This site on an OB-fold domain-containing protein from Pseudonocardia posed a mixed chemical problem: a binder had to cover exposed aromatic and aliphatic side chains while satisfying the acids, bases and backbone groups beside them. The binder was a nanobody, and both chains are numbered sequentially here, without an antibody numbering scheme. All structures and outcomes were computed, and none was measured.

Target: MSATTAPDSGPWLPDITWPILEAFWAAAREGRLVFPRCTACGRYQWYPQAMCPACRAMAFEWDEVRREGYVFSHTTLRRSFVPGEDGEQARHIVLVKFVHVPGVTLVTNVRGDMAPRVDLRARIAFDQVAPGVSLPVSELFED

Starting nanobody: DVQLVESGGGLVQPGGSLRLSCAASESTFSNYPMAWYRQGPGEQRELVAVILLAGGTYYADSVKGRFTISRDNAKNMVYLLMSNLRPEDTAVYYCNRQEEGPWGQGTQVTVSS

Backbone model:
Amino acid sequence: MSATTAPDSGPWLPDITWPILEAFWAAAREGRLVFPRCTACGRYQWYPQAMCPACRAMAFEWDEVRREGYVFSHTTLRRSFVPGEDGEQARHIVLVKFVHVPGVTLVTNVRGDMAPRVDLRARIAFDQVAPGVSLPVSELFED
Amino acid sequence: DVQLVESGGGLVQPGGSLRLSCAASESTFSNYPMAWYRQGPGEQRELVAVILLAGGTYYADSVKGRFTISRDNAKNMVYLLMSNLRPEDTAVYYCNRQEEGPWGQGTQVTVSS
Repeated sequence: MSATTAPDSGPWLPDITWPILEAFWAAAREGRLVFPRCTACGRYQWYPQAMCPACRAMAFEWDEVRREGYVFSHTTLRRSFVPGEDGEQARHIVLVKFVHVPGVTLVTNVRGDMAPRVDLRARIAFDQVAPGVSLPVSELFED
Repeated sequence: DVQLVESGGGLVQPGGSLRLSCAASESTFSNYPMAWYRQGPGEQRELVAVILLAGGTYYADSVKGRFTISRDNAKNMVYLLMSNLRPEDTAVYYCNRQEEGPWGQGTQVTVSS
């Protein structure tokens, strides 16, 4: 579903304009990575909920965090070749964690050709996939 | 329930060394990144070092090159070797699974001439 055709009013349909996520998407449009932190206990939460699951407080702040994390887990999807194309095409998906943002796991595609490996460094970047819609992706690199 | 017990702290002269130990009770210890934190008087607890699942490490800039984190998954132990200690390293040191509490009692490190 793309932002240009998504039904805005369907409560169970995905929509990038959901109010709870607005801070995330607004920051993503500026290339900034933000996560919500409970102001009572300091725990970060992803995916956000109205109530902190650890201490049940309902007050959060959205902190800009460093965009460098590490590969916690990964998988590779391989596709059948389209006739007339060279080579095998693979798509990597990584679960990225952040040493400064405990408790958060971000799932992204990998930008570029480096194959994922557990503990490999990941820099979060943002790909504009539609007007006003930027999705997180990971650029992998060695220390 | 998991308990984390820190030990190895003490009083040391500037330039000295200490080795901190963290013993985890029973857990799937190897399934978690493990970290050392420290908290000075009147300060927020700060991250010092992390050891990741496949042995990758992270260090705060203030300790990089002086501290070394390591783990022994068979013994459920995490270590912090601290070298070239400075007065600003004075703090209570805690280990944790790089999540949230509960925290242990910590181990006091005091660097003073």

In the starting model, CDR2 lay against the target's Y70, F72 and D119 and, with the framework and CDR3, also met its V99. Each candidate was built on the best design so far, the incumbent, and compared with it. All mutations were in the nanobody.

The first candidate combined L53R, Q98V and E99T. L53 had rested on the target's F72, Q98 had hydrogen-bonded to the backbone of its V99, and E99 had grazed its K97 and G103. The prediction was a far worse binder, with no reliable placement on the target. Losing a hydrophobic contact or a polar side chain could each have been responsible.

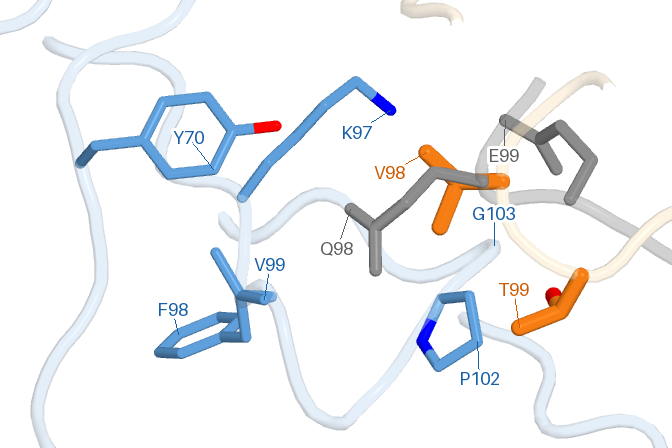
Q98V and E99T near the target's K97, V99 and G103, with old side chains gray, new ones orange and target residues blue. These views use one predicted model apiece and draw its polar contacts as dashes; a bond that most other predictions lack is treated as absent in the text.

Next came L52F, Y58W and E100D. L52 had touched the target's Y70 and D119, Y58 had met its V99 and hydrogen-bonded to H100, and E100 had formed a salt bridge with its R43. With these mutations, predicted affinity fell steeply and the binding mode became uncertain. Larger rings may have crowded the interface, but no mutation could be singled out.

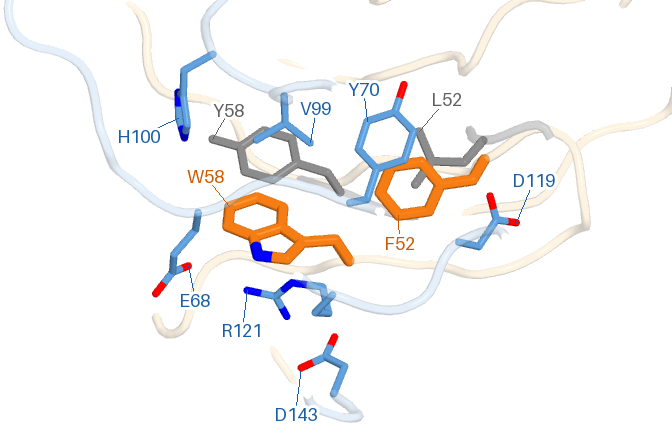
Y58W and L52F near the target's Y70, V99, H100 and D119.

G55R replaced a glycine whose backbone hydrogen-bonded to the target's D119. The nanobody was expected to bind far worse, and no dependable complex emerged. This turn probably needed glycine's backbone freedom or lacked room for arginine, however attractive the nearby acid.

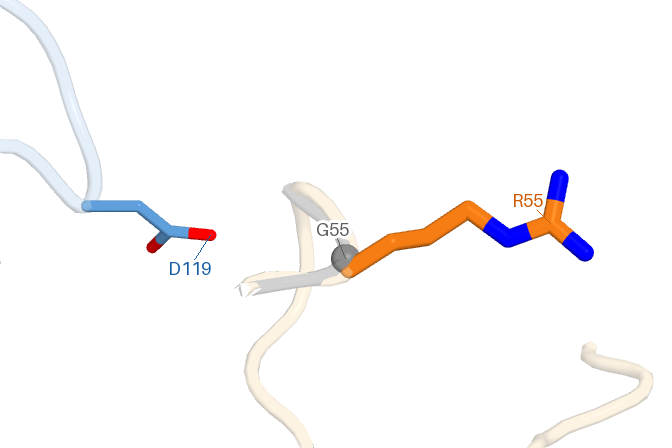
G55R, laid onto the earlier design's pose, beside the target's D119.

V50R, A54S and E100R altered a contact with the target's V99, a backbone donor to its D119 and the salt bridge to its R43, respectively. The result was a much weaker predicted binder, without a settled orientation. Placing a charge against valine and facing arginine with arginine were both plausible costs.

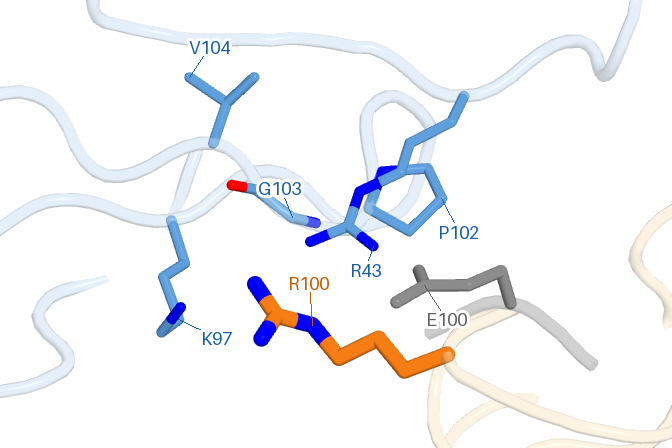
E100R, laid onto the earlier design's pose, near the target's R43, K97 and P102.

L52F, A54R and Q98N changed residues that had touched the target's Y70 and D119, its D119, and its V99, respectively. Modelled affinity slipped. F52 additionally reached V99 and N98 kept the backbone hydrogen bond, but R54 sat near the target's like-charged R117. Despite new packing elsewhere, the nanobody's G55 and G56 lost their bonds to D119 and L53 left F72, suggesting that CDR2 had been displaced.

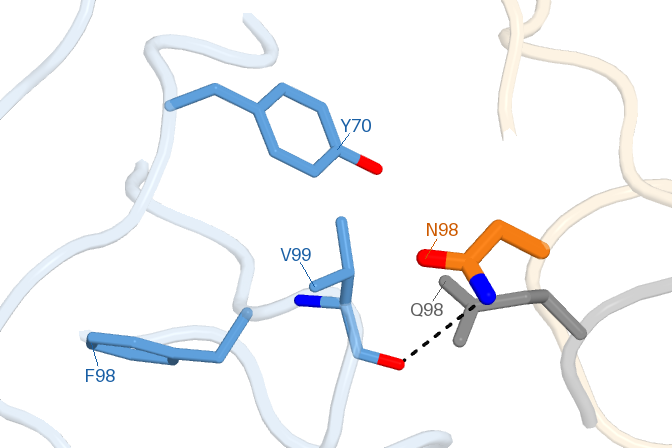
Q98N beside the target's Y70, F98 and V99.

Another candidate carried S30A, G56R and Q98H. S30 had no lasting contact, G56 had bonded through its backbone to the target's D119, and Q98 had engaged its V99. This nanobody was predicted to bind better and became the incumbent. R56 kept the glycine's bond, added hydrogen bonds to the backbone of the target's D119 and E142, and lay against D119 and R121. H98 preserved glutamine's interactions, A30 stayed clear, and the framework's L47 and CDR2's V50 let go of V99. Arginine's reach was an appealing explanation, though it was not tested alone.

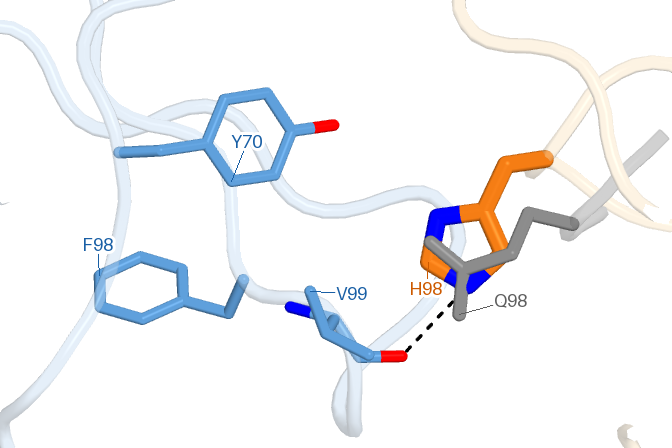
Q98H beside the target's Y70, F98 and V99.

P33V changed a CDR1 proline that, in the new incumbent, lay against the target's Y70 and F72. It gave a better predicted binder and was carried forward. V33 touched the same two rings, so the contacts did not explain the gain; a branched side chain may simply have fitted them more closely.

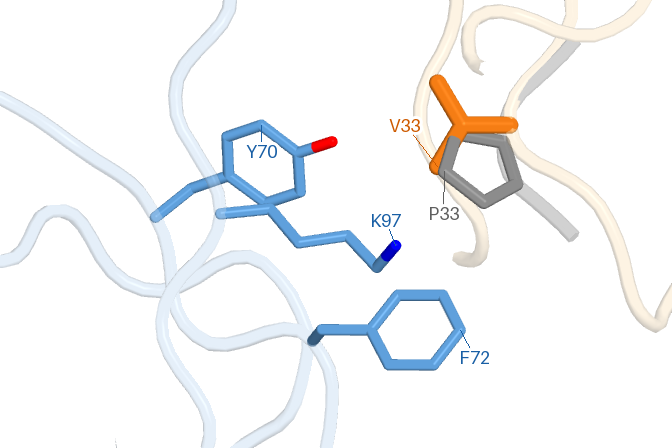
P33V with the target's Y70, F72 and K97.

R56Y replaced the arginine, which in the incumbent's model bonded to the target's D119, lay near its like-charged R121 and formed a salt bridge with its D143. Computed affinity dropped sharply, and the nanobody could not be placed with confidence. Tyrosine could not supply the salt bridge, and its rigid ring may have fitted poorly among these charges.

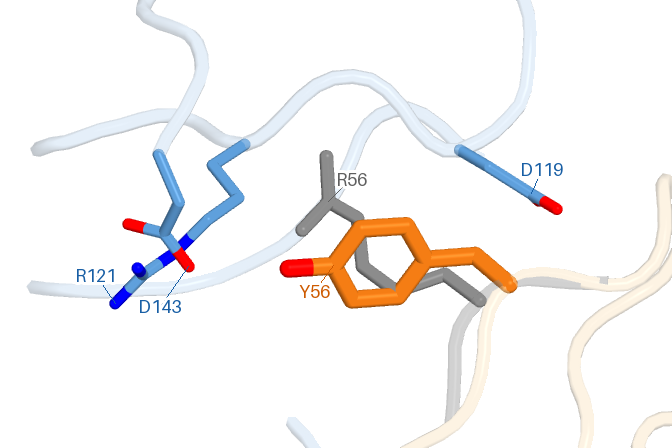
R56Y among the target's D119, R121 and D143.

L52Y, L53A and E100D were then combined. L52 had met the target's Y70 and D119, L53 had covered its F72 and V118 and bonded to D119 through the backbone, and E100 had paired with its R43. Binding was expected to be far worse, with no trustworthy pose. Enlarging one leucine while trimming its neighbor may have spoiled the hydrophobic fit, although the shorter acid could also have contributed.

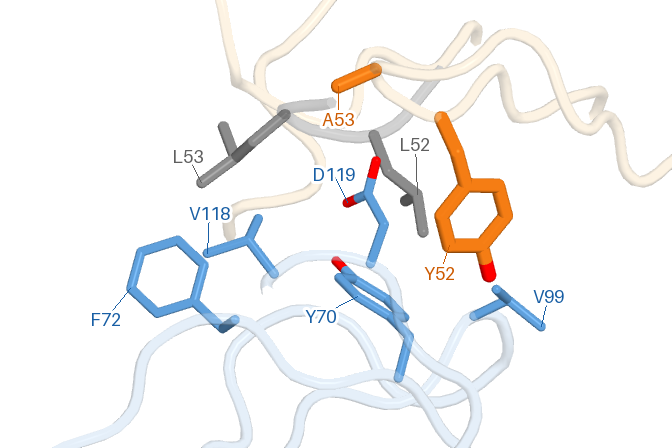
L52Y and L53A near the target's Y70, F72, V118 and D119.

V33I, L52I and Y58R changed the residues lying on the target's Y70 and F72, its Y70 and D119, and its V99, respectively. The model gave a far worse binder and no convincing complex. Two packing shapes had changed and an aromatic had become a charge, leaving the cause unresolved.

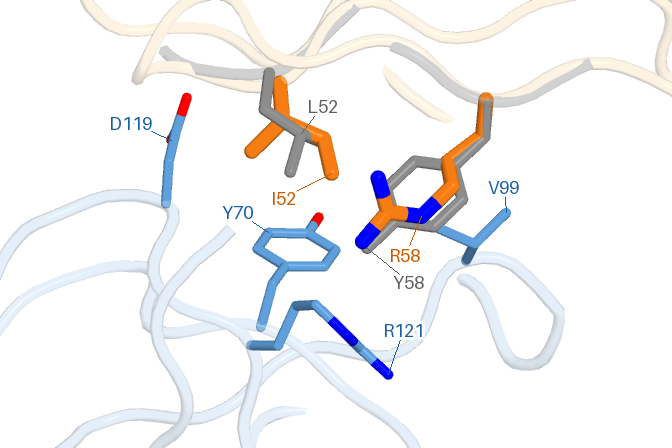
Y58R and L52I, laid onto the earlier design's pose, near the target's Y70, V99 and D119.

L52I was also made alone, at the leucine touching the target's Y70 and D119. Predicted affinity plunged, again without a reliable pose, so this mutation could have sufficed to sink the previous candidate. Isoleucine matches leucine in size but branches nearer the backbone, which suggested that shape mattered here beyond hydrophobicity.

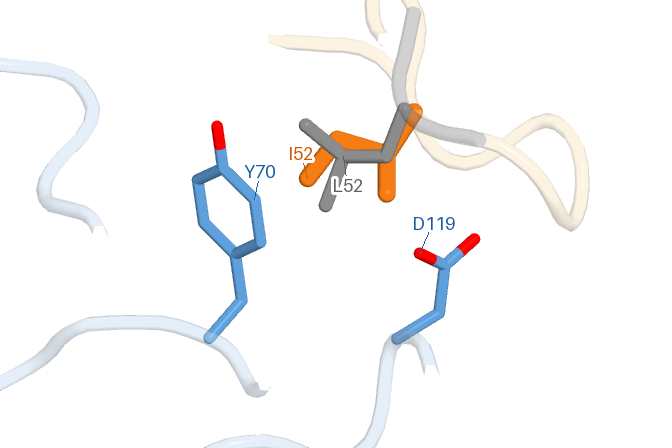
L52I beside the target's Y70 and D119.

T28N, Y58W and E100G came together. T28 had made no steady contact, Y58 now touched only the target's V99, and E100 held the salt bridge to its R43. The candidate was predicted to bind better and became the incumbent. W58 spanned the target's V99 and H100, while N28 and G100 had no persistent partners. The broader ring may have helped, but the credit belonged to the set. The R43 salt bridge was evidently dispensable in this combination.

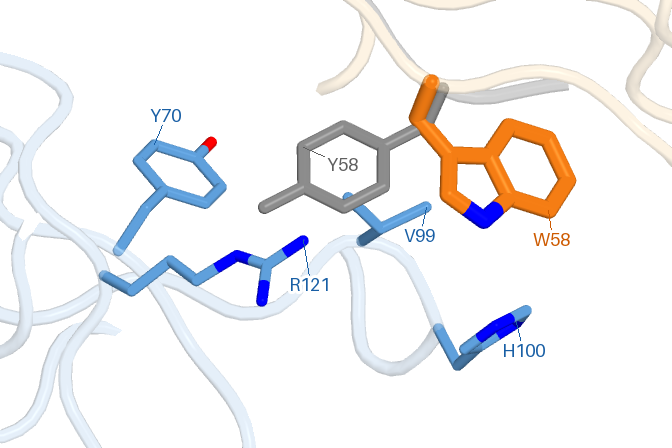
Y58W near the target's V99, H100 and R121.

L52A shortened the leucine that lay against the target's Y70 and D119. The outcome was a worse predicted binder. A52 still reached Y70 but lost D119, and the neighboring L53 lost the target's V118. Leucine probably both filled space and supported the rest of the loop.

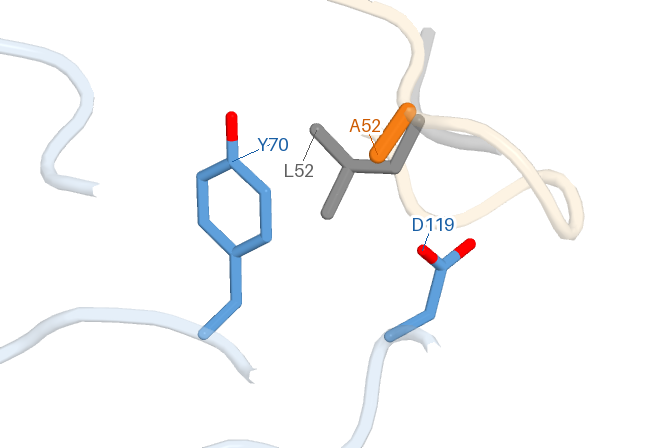
L52A beside the target's Y70 and D119.

L52V, A54K and R56V altered three CDR2 residues that all touched the target's D119, with L52 also on its Y70 and R56 on its R121 and D143. Modelled affinity fell heavily, and the pose became uncertain. Valine at 52 shared isoleucine's early branching, and valine at 56 could not pair with D143; either, or the added lysine, might have been the cause.

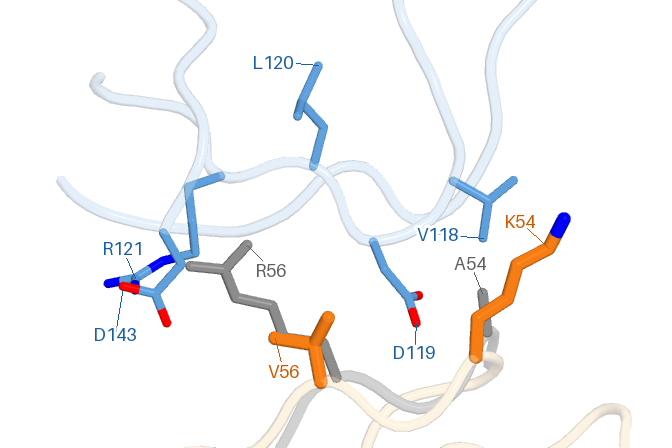
R56V and A54K near the target's V118, D119, R121 and D143.

L52F, R56H and H98V replaced the leucine on the target's Y70, the arginine linking its D119 and D143, and the histidine that bonded to its V99 backbone and touched P102. The nanobody was expected to bind far worse, and no clear binding mode was found. Both ends of the interface had probably been disturbed, since valine also lacks a side chain that can hydrogen-bond.

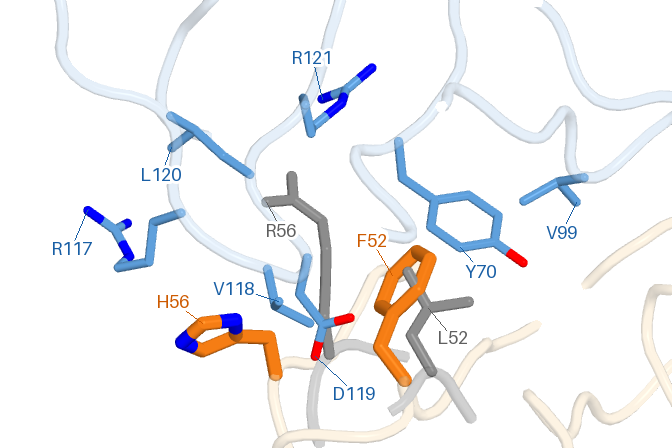
R56H and L52F near the target's Y70, D119 and R121.

N31G, R56H and H98R changed an asparagine that brushed the target's F72, the arginine at its D119 and D143, and the histidine at its V99 and P102. This gave a far worse predicted binder, although it retained a pose. G31 had no steady contact, and H56 bonded to D119 but no longer reached R121 or D143. R98 kept the backbone bond and the P102 contact but stopped packing on V99. The nanobody's E99 gained contacts with the target's P102 and G103, which apparently could not offset the losses.

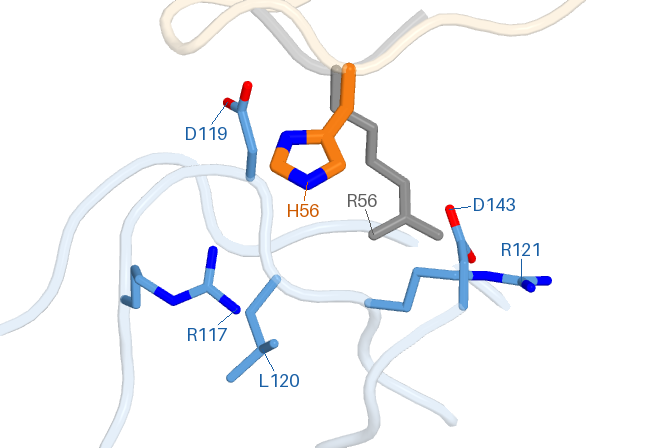
R56H near the target's D119, R121 and D143.

The best design overall carried T28N, S30A, P33V, G56R, Y58W, Q98H and E100G. It had a confidently modelled interface and was predicted to bind far better than the start.

Final nanobody: DVQLVESGGGLVQPGGSLRLSCAASESNFANYVMAWYRQGPGEQRELVAVILLAGRTWYADSVKGRFTISRDNAKNMVYLLMSNLRPEDTAVYYCNRHEGGPWGQGTQVTVSS

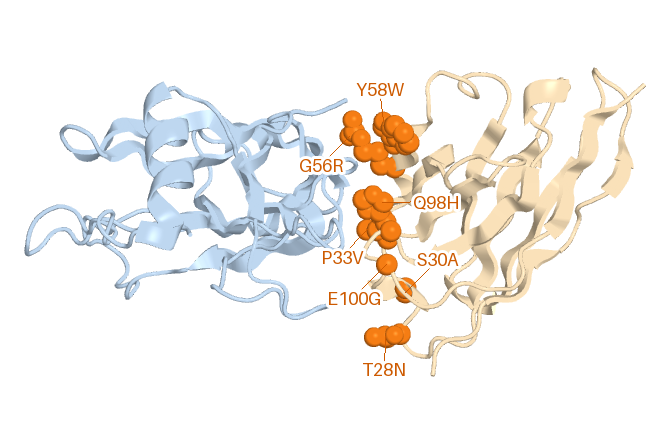
The final complex, with the target pale blue, the nanobody pale orange and side chains that differ from the start as orange spheres.

The predictions favored a CDR2 that presented its backbone at positions 53 to 56 to the target's D119, with alanine at 54 and glycine at 55. They favored hydrophobic cover for the target's Y70 and F72 from the nanobody's V33, L52 and L53; valine at 33 was the only gain traced to a single mutation. At nanobody position 56, the preferred residue was arginine, long enough to reach the target's D143. Around the target's V99, the best model used a broad aromatic at 58 and a hydrogen-bonding histidine at 98, while the nanobody's E99 paired with the target's K97.

The predictions argued most clearly against arginine at nanobody position 55, tyrosine at 56 and replacing L52. Every candidate that changed that leucine fared worse, and isoleucine and alanine each did so alone.